Mutating an antibody Fv against a Salinibacter LysM protein

The target is a LysM peptidoglycan-binding domain-containing protein from Salinibacter.

Target sequence: MSQRLADASVAARAKQALARHRTLRRFDFSPSAVRGRLVLRGDVDTREQYREAERVAAALDAVRAVTNEVTVDGRPVTSADPSSAGTAYHTVRRGDTLSEIARRYGVSVQQLRRLNDQTSSLQPGERIRVR

Starting heavy (HC) and light (LC) variable domains, each numbered sequentially: VH: QVKLQQSGAEFVKAGASVKLSCKTSGYNFKRIDVHWVKQSPGQGLEWIGEIVPTNGLTNYNQKFKGKATLTVDKSSSTAYMHLNSLTSEDSAVYYCTSYRPGSHSWGQGTTVTVSS VL: DIELTQSPLSLPVSLGDQASISCTSSQSIPYYDGQMLFHWYLQKPGQSPKLLIYTVSNRASGVPDRFSGSGSGTDFTLKISRVEAADLGIYFCSQMSYTSVTFGGGTKLEIK

In silico complex, binder last:
Amino acid sequence: MSQRLADASVAARAKQALARHRTLRRFDFSPSAVRGRLVLRGDVDTREQYREAERVAAALDAVRAVTNEVTVDGRPVTSADPSSAGTAYHTVRRGDTLSEIARRYGVSVQQLRRLNDQTSSLQPGERIRVR
Amino acid sequence: QVKLQQSGAEFVKAGASVKLSCKTSGYNFKRIDVHWVKQSPGQGLEWIGEIVPTNGLTNYNQKFKGKATLTVDKSSSTAYMHLNSLTSEDSAVYYCTSYRPGSHSWGQGTTVTVSS
Amino acid sequence: DIELTQSPLSLPVSLGDQASISCTSSQSIPYYDGQMLFHWYLQKPGQSPKLLIYTVSNRASGVPDRFSGSGSGTDFTLKISRVEAADLGIYFCSQMSYTSVTFGGGTKLEIK
């Protein structure tokens, strides 16, 4: 009984904090909580807003952990997303194609070509930029 | 890109009220904030306030509390600013604006001219 | 409120000159999304203001690379490496804090 009220209060306070934040308040978030563990849902425009939403929610006293399920421009966020990493390379293997490499690293073939001087061929052992 | 289309020029007598409109398009109205800015003759810009359609939040510059009232109509994607008790000091160009990372849309402005 | 003070108020130049405009805030500008919401705008004659630089140093879409913004703490600078006729007008700095937005007084970039 009291735990359900506490959980609803945590979710409501998270929603209020997000609704008052300068850059986040324009988005509609759907937080839910169980025993101080908050699941955060919504959709934002940038990866930085995704991170900021988690930070705002995690700062609440009663929140012990945050599971961030907010999407960016409708897409789920993964640890491989470019905004969380710097420059990266892939060592070309036998049989690799630009489309397979692009798919593996979550980028487009067009972006991959731009990063690598519009190259059209791949040699095994070659390092190409993927980020 | 957010497009902001403002209502036409207003010519009113001192003591009257006006309601300015700002129709938005090109983006989800519930995902923007709408700000209002006054530009007085001689070029100064003053922030009047903002309204957030998602939750109805308003914030006003202290100078404009009691003068300006901000509202929205979500069904028409339109923001409004009501100015009351007009004086010659209220004669200005009024802009509605909306900021997004990397983009800041401004309406074309509405000129309000208050005669005594 | 955070006050912004621009200098100079008027900046006469010849085409091709380098121009530099300063904006100082009365106090630190809060960070949101890891960025200071400090921006530069240009208002050309007869037009609405348009965004040039957002979050201190990022150029808005379509803004030439001869425009650069910099700053830290309370001191901010807009530089134009080679002034063109299209750059003439009034420049404003602006900040967006939690509950307020303020503008600098403006700097008119004009021909000598």
């Amino acid at each position: 009984m009291s735990q359900r009220l506490a959980d609803a209060s945590v979710a409501a306070r998270a929603k209020q904090a997000l609704a008052r934040h300068r850059t986040l308040r324009r988005f509609d978030f759907s937080p839910s909580a169980v025993r101080g563990r908050l699941v955060l849902r919504g959709d934002v425009d940038t990866r930085e807003q995704y991170r900021e939403a988690e930070r705002v929610a995690a700062a609440l006293d009663a929140v012990r952990a945050v599971t961030n399920e907010v999407t960016v421009d409708g897409r789920p966020v993964t640890s491989a997303d470019p905004s969380s990493a710097g420059t990266a390379y892939h060592t070309v293997r036998r049989g690799d194609t630009l489309s397979e490499i692009a798919r593996r690293y979550g980028v487009s073939v067009q972006q991959l070509r731009r990063l690598n001087d519009q190259t059209s061929s791949l040699q095994p052992g070659e390092r190409i930029r993927v980020r | 890109q957010v497009k902001l289309q403002q209502s036409g020029a207003e010519f009113v007598k001192a003591g009257a009220s006006v309601k300015l409109s700002c129709k938005t398009s090109g983006y989800n109205f519930k995902r923007i904030d709408v700000h209002w800015v006054k530009q007085s003759p001689g070029q100064g810009l003053e922030w009047i306030g903002e309204i957030v359609p998602t939750n109805g939040l308003t914030n006003y510059n202290q100078k404009f509390k009691g003068k300006a009232t901000l509202t929205v109509d979500k069904s028409s994607s339109t923001a409004y600013m009501h100015l009351n008790s007009l004086t010659s000091e209220d004669s200005a160009v009024y802009y509605c604006t909306s900021y997004r990372p990397g983009s800041h849309s401004w309406g074309q402005g509405t000129t309000v001219t208050v005669s005594s | 409120d955070i006050e912004l003070t621009q200098s100079p108020l008027s900046l006469p130049v010849s085409l091709g000159d380098q121009a530099s405009i300063s904006c100082t805030s009365s106090q630190s500008i809060p960070y949101y999304d890891g960025q200071m919401l400090f921006h530069w705008y240009l208002q050309k004659p007869g037009q609405s203001p348009k965004l040039l630089i957002y979050t201190v140093s990022n150029r808005a879409s379509g803004v030439p690379d001869r425009f650069s913004g910099s700053g830290s703490g309370t001191d901010f600078t807009l530089k134009i490496s080679r002034v063109e006729a299209a750059d003439l007008g009034i420049y404003f700095c602006s900040q967006m804090s939690y509950t307020s937005v303020t503008f600098g007084g403006g700097t008119k970039l004009e021909i000598k």

The structures here are predicted, and every binding outcome is inferred from them rather than measured.

LC L37D, in CDR-L1, is predicted to impair binding. Leu37 rests against target Arg22, whereas the mutant cannot be placed reliably on the target. Aspartate might seem a natural partner for arginine, but leucine's longer, nonpolar side chain probably fits better here. The starting design remains the parent.

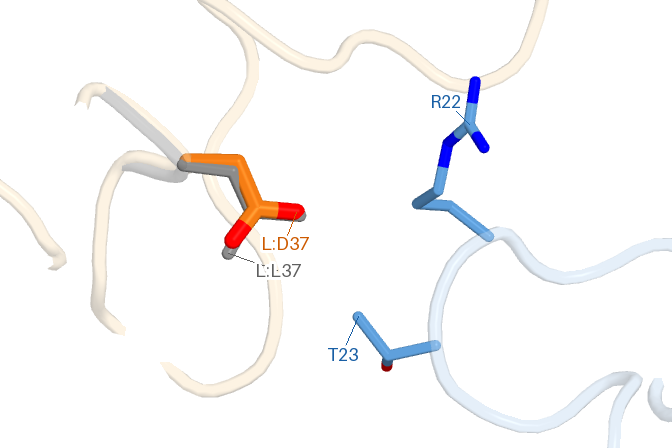
LC L37D overlaid on the parent's pose near target Arg22 and Thr23, with the old side chain gray, the new one orange and target residues blue. Only one of the repeated predictions is pictured each time, with dashes for its possible hydrogen bonds; some don't hold up in repeat predictions, and the text doesn't count them.

LC Y32S, also in CDR-L1, ranks lower than the parent. Tyr32 lies against target His21 and Arg22, and with serine the binding pose becomes uncertain. Serine keeps a hydroxyl but gives up the broad ring, which suggests that the ring is what matters.

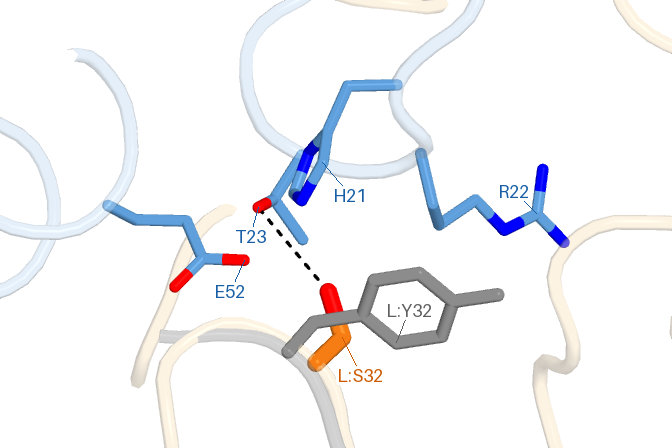
LC Y32S with target His21, Arg22, Thr23 and Glu52.

With HC D33G, in CDR-H1, the design is expected to be a weaker binder. Asp33 only grazes target Arg22 and Arg26, yet glycine leaves no dependable pose. Such light contacts explain little, though lost charge attraction or a more flexible loop could contribute.

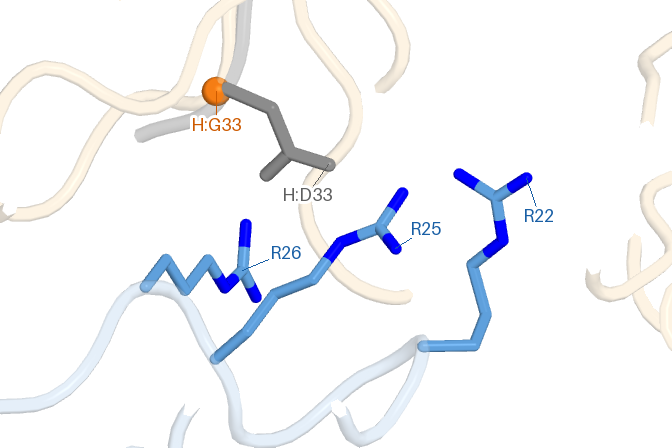
HC D33G laid onto the parent's pose beside target Arg22, Arg25 and Arg26.

LC Y32F is predicted to improve binding, and this design becomes the parent. Phenylalanine keeps tyrosine's packing against target His21 and Arg22. Taken with the serine result, this suggests that the ring is useful and the hydroxyl dispensable. Elsewhere, a backbone hydrogen bond to target Arg26 passes from HC Tyr99 to HC Arg31, and LC Tyr98 loses its hydrogen bonds to target Arg20 and Arg22. These shifts do not clearly explain the gain.

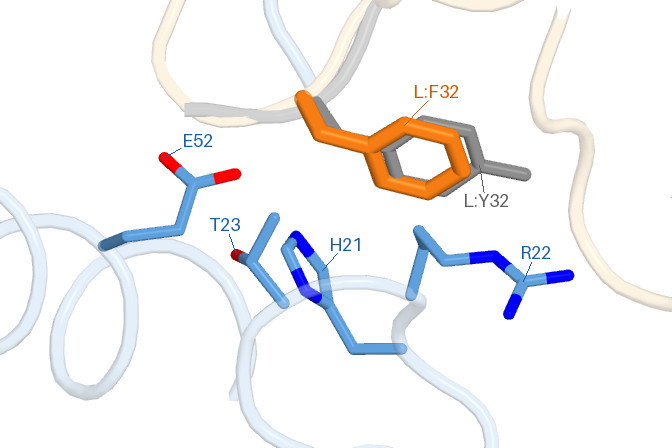
LC Y32F near target His21 and Arg22, with the previous binder laid onto the new pose.

HC R100W, in CDR-H3, ranks lower and is dropped. Arg100 sits close to the similarly charged target Arg26, and tryptophan replaces that apparent repulsion with packing. The exchange looks attractive, so the contacts do not account for the outcome. Perhaps arginine's charge is useful near target Asp45, or the rigid indole is harder to accommodate.

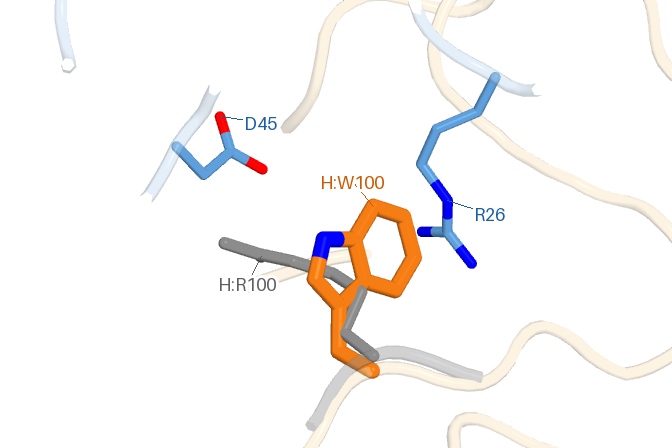
HC R100W with target Arg26 and Asp45.

HC R31W, in CDR-H1, is predicted to be severely damaging. Arg31 forms salt bridges with target Asp43 and Asp45, lies against target Phe27, and makes backbone-mediated hydrogen bonds with target Arg26 and Asp43. No convincing complex emerges with tryptophan, whose large ring probably cannot compensate for the missing charge beside these acids.

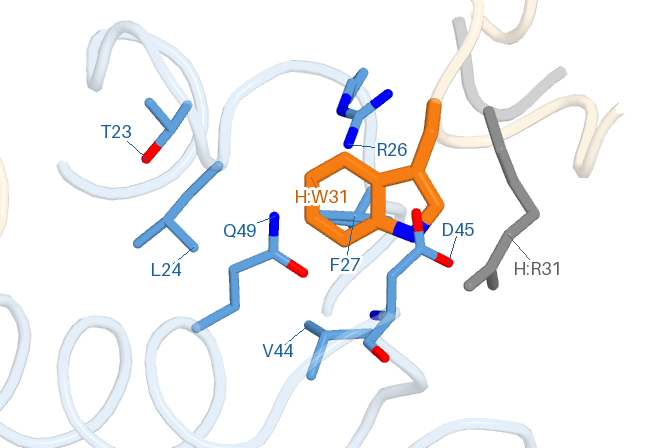
HC R31W overlaid on the parent's pose near target Arg26, Phe27, Val44 and Asp45.

LC Y98E, in CDR-L3, is predicted to be advantageous and is carried forward. In the parent, the Tyr98 backbone hydrogen-bonds to target Arg25. Glu98 keeps that bond and restores the backbone bond to target Arg22. Because these are main-chain contacts, the side chain may help indirectly, by letting the loop settle or adding negative charge near the target's arginines.

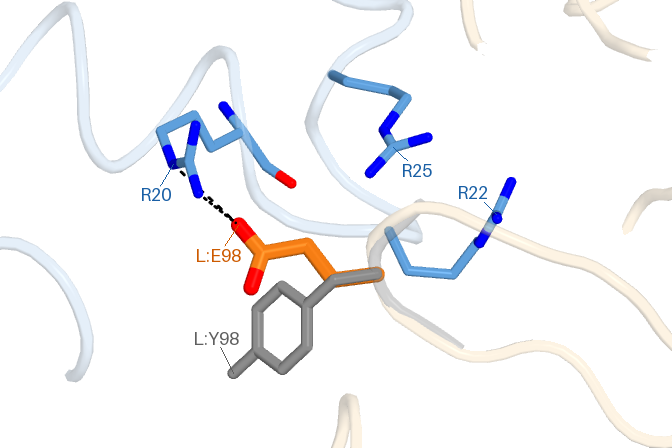
LC Y98E beside target Arg20, Arg22 and Arg25, with the previous binder laid onto the new pose.

HC L57T, in CDR-H2, is predicted to be tolerated, ranking about level with the parent. Leucine touches target Arg25, while the shorter threonine makes no lasting contact, so this packing appears dispensable. Backbone hydrogen bonds also change hands: target Arg26 switches from HC Arg31 to HC Tyr99, and target Arg22 from LC Glu98 to LC Ser100. The parent keeps leucine.

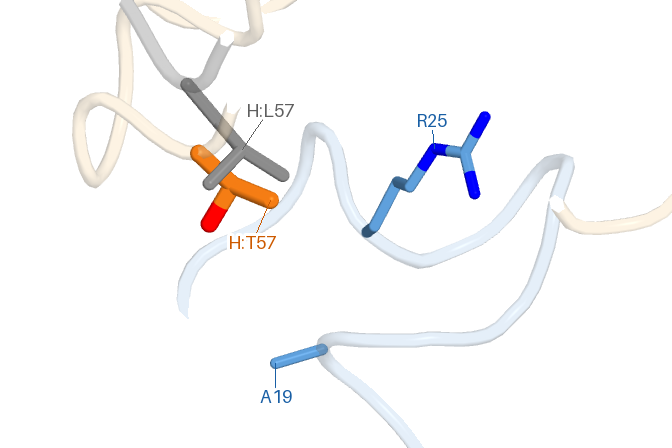
HC L57T with target Ala19 and Arg25.

The design with HC N55E, in CDR-H2, ranks far lower. Asn55 merely brushes target Ala19 and Arg25, but with glutamate the pose is unreliable. The contacts leave the cause open; asparagine may support the loop's shape, or glutamate may be repelled by target Asp28. A nearby arginine does not guarantee that an acid will suit a position.

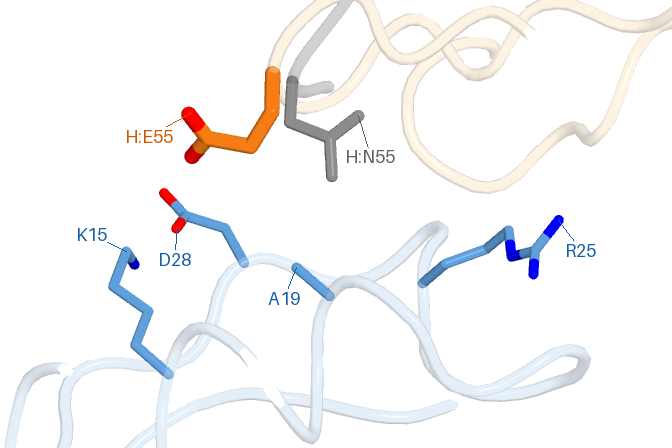
HC N55E laid onto the parent's pose with target Lys15, Ala19, Arg25 and Asp28.

HC D33Y is expected to give a much weaker binder. The aspartate's marginal contact with target Arg22 and Arg26 gives way to an uncertain pose. Since both tiny glycine and bulky tyrosine fare worse, the missing negative charge is a plausible common cause, with crowding perhaps adding to tyrosine's cost.

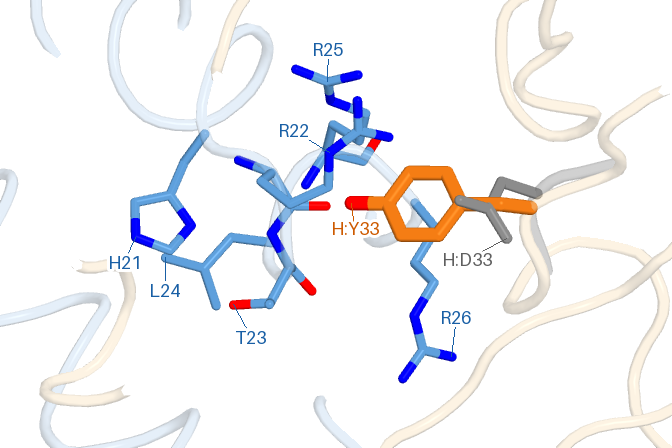
HC D33Y overlaid on the parent's pose beside the target stretch from His21 to Arg26.

HC R31N is predicted to impair binding greatly. In this parent, Arg31 retains its salt bridges to target Asp43 and Asp45 and also hydrogen-bonds to the backbone of target Val44. The mutant has no well-defined placement. Asparagine can donate hydrogen bonds, but it lacks the reach and charge that this site seems to need.

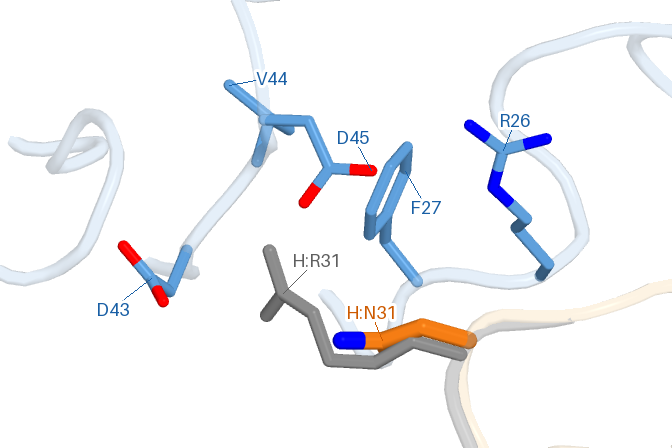
HC R31N with target Arg26, Phe27, Asp43, Val44 and Asp45.

HC R31M ranks far below the parent. Arginine's network around target Phe27, Asp43 and Asp45 again gives way to a doubtful pose, although methionine is long and flexible. Aromatic, polar and aliphatic replacements all fare badly, pointing to the charged guanidinium group as the key feature.

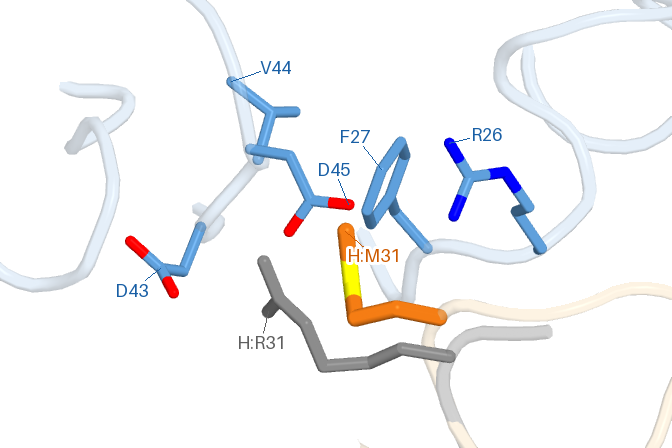
HC R31M laid onto the parent's pose near target Phe27, Asp43 and Asp45.

With HC Y99T, in CDR-H3, the design is expected to be a stronger binder and becomes the parent. Tyr99 has no persistent target contact, whereas the Thr99 backbone hydrogen-bonds to target Arg26, taking over from HC Arg31. HC Asp33 now packs against Arg26 and forms a salt bridge with it, and HC Arg100 no longer holds its positive charge close by. The smaller side chain may let this target arginine settle into more suitable surroundings.

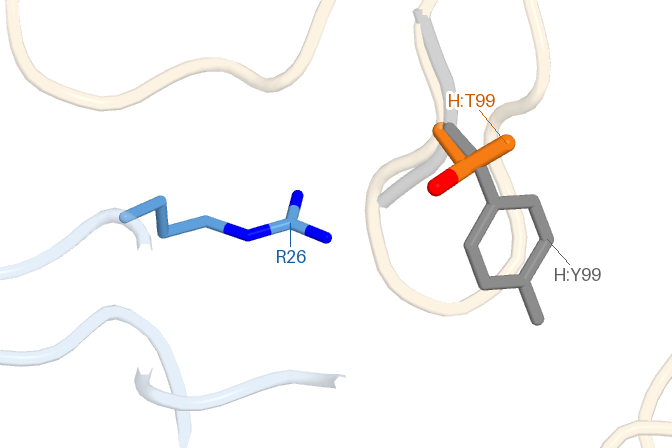
HC Y99T beside target Arg26, with the previous binder laid onto the new pose.

HC T54N, in CDR-H2, ranks higher and is kept. Both residues lie against target Arg26, but asparagine adds hydrogen bonds to the backbone of target Arg25 and Phe27. Its amide can both donate and accept, which suits the exposed main chain of a loop. That gain seems to outweigh the loss of HC Arg31's bond to the target Val44 backbone.

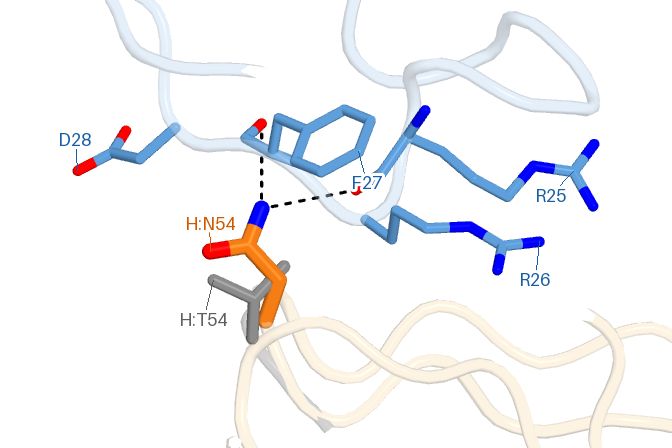
HC T54N near target Arg25, Arg26, Phe27 and Asp28, with the previous binder laid onto the new pose.

The best design overall combines HC T54N/Y99T with LC Y32F/Y98E. It ranks far higher than the start, and its interface is predicted with confidence.

Final sequence: VH: QVKLQQSGAEFVKAGASVKLSCKTSGYNFKRIDVHWVKQSPGQGLEWIGEIVPNNGLTNYNQKFKGKATLTVDKSSSTAYMHLNSLTSEDSAVYYCTSTRPGSHSWGQGTTVTVSS VL: DIELTQSPLSLPVSLGDQASISCTSSQSIPYFDGQMLFHWYLQKPGQSPKLLIYTVSNRASGVPDRFSGSGSGTDFTLKISRVEAADLGIYFCSQMSETSVTFGGGTKLEIK

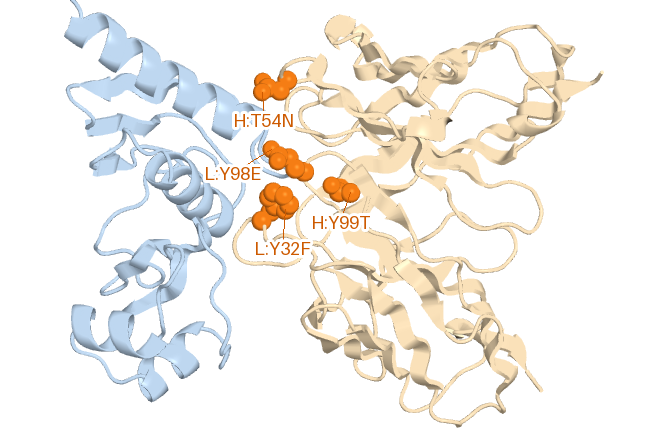
The whole final complex, with the target pale blue, the binder pale orange and the mutated side chains as orange spheres.

Against this target, the predictions favor a binder that matches both the basic loop from Arg22 to Arg26 and the acidic patch at Asp43 and Asp45. The patch calls for arginine at HC 31, supported by HC Tyr27 and by HC Arg100, which forms a salt bridge with Asp45 in the final model. The loop calls for well-placed acids: HC Asp33 pairs with target Arg26, and HC Glu50, which was not varied, with target Arg22 and Arg25.

Around these charges, the predictions favor phenylalanine at LC 32 and leucine at LC 37 for packing against target Arg22, an amide at HC 54 for the target's backbone, and threonine at HC 99 and glutamate at LC 98, whose main chains bond to the target's arginines. HC 57 accepts either leucine or threonine. They disfavor removing the charge at HC 31 or HC 33, losing the ring at LC 32, placing tryptophan at HC 100, and adding acids at LC 37 or HC 55, despite the target arginines nearby.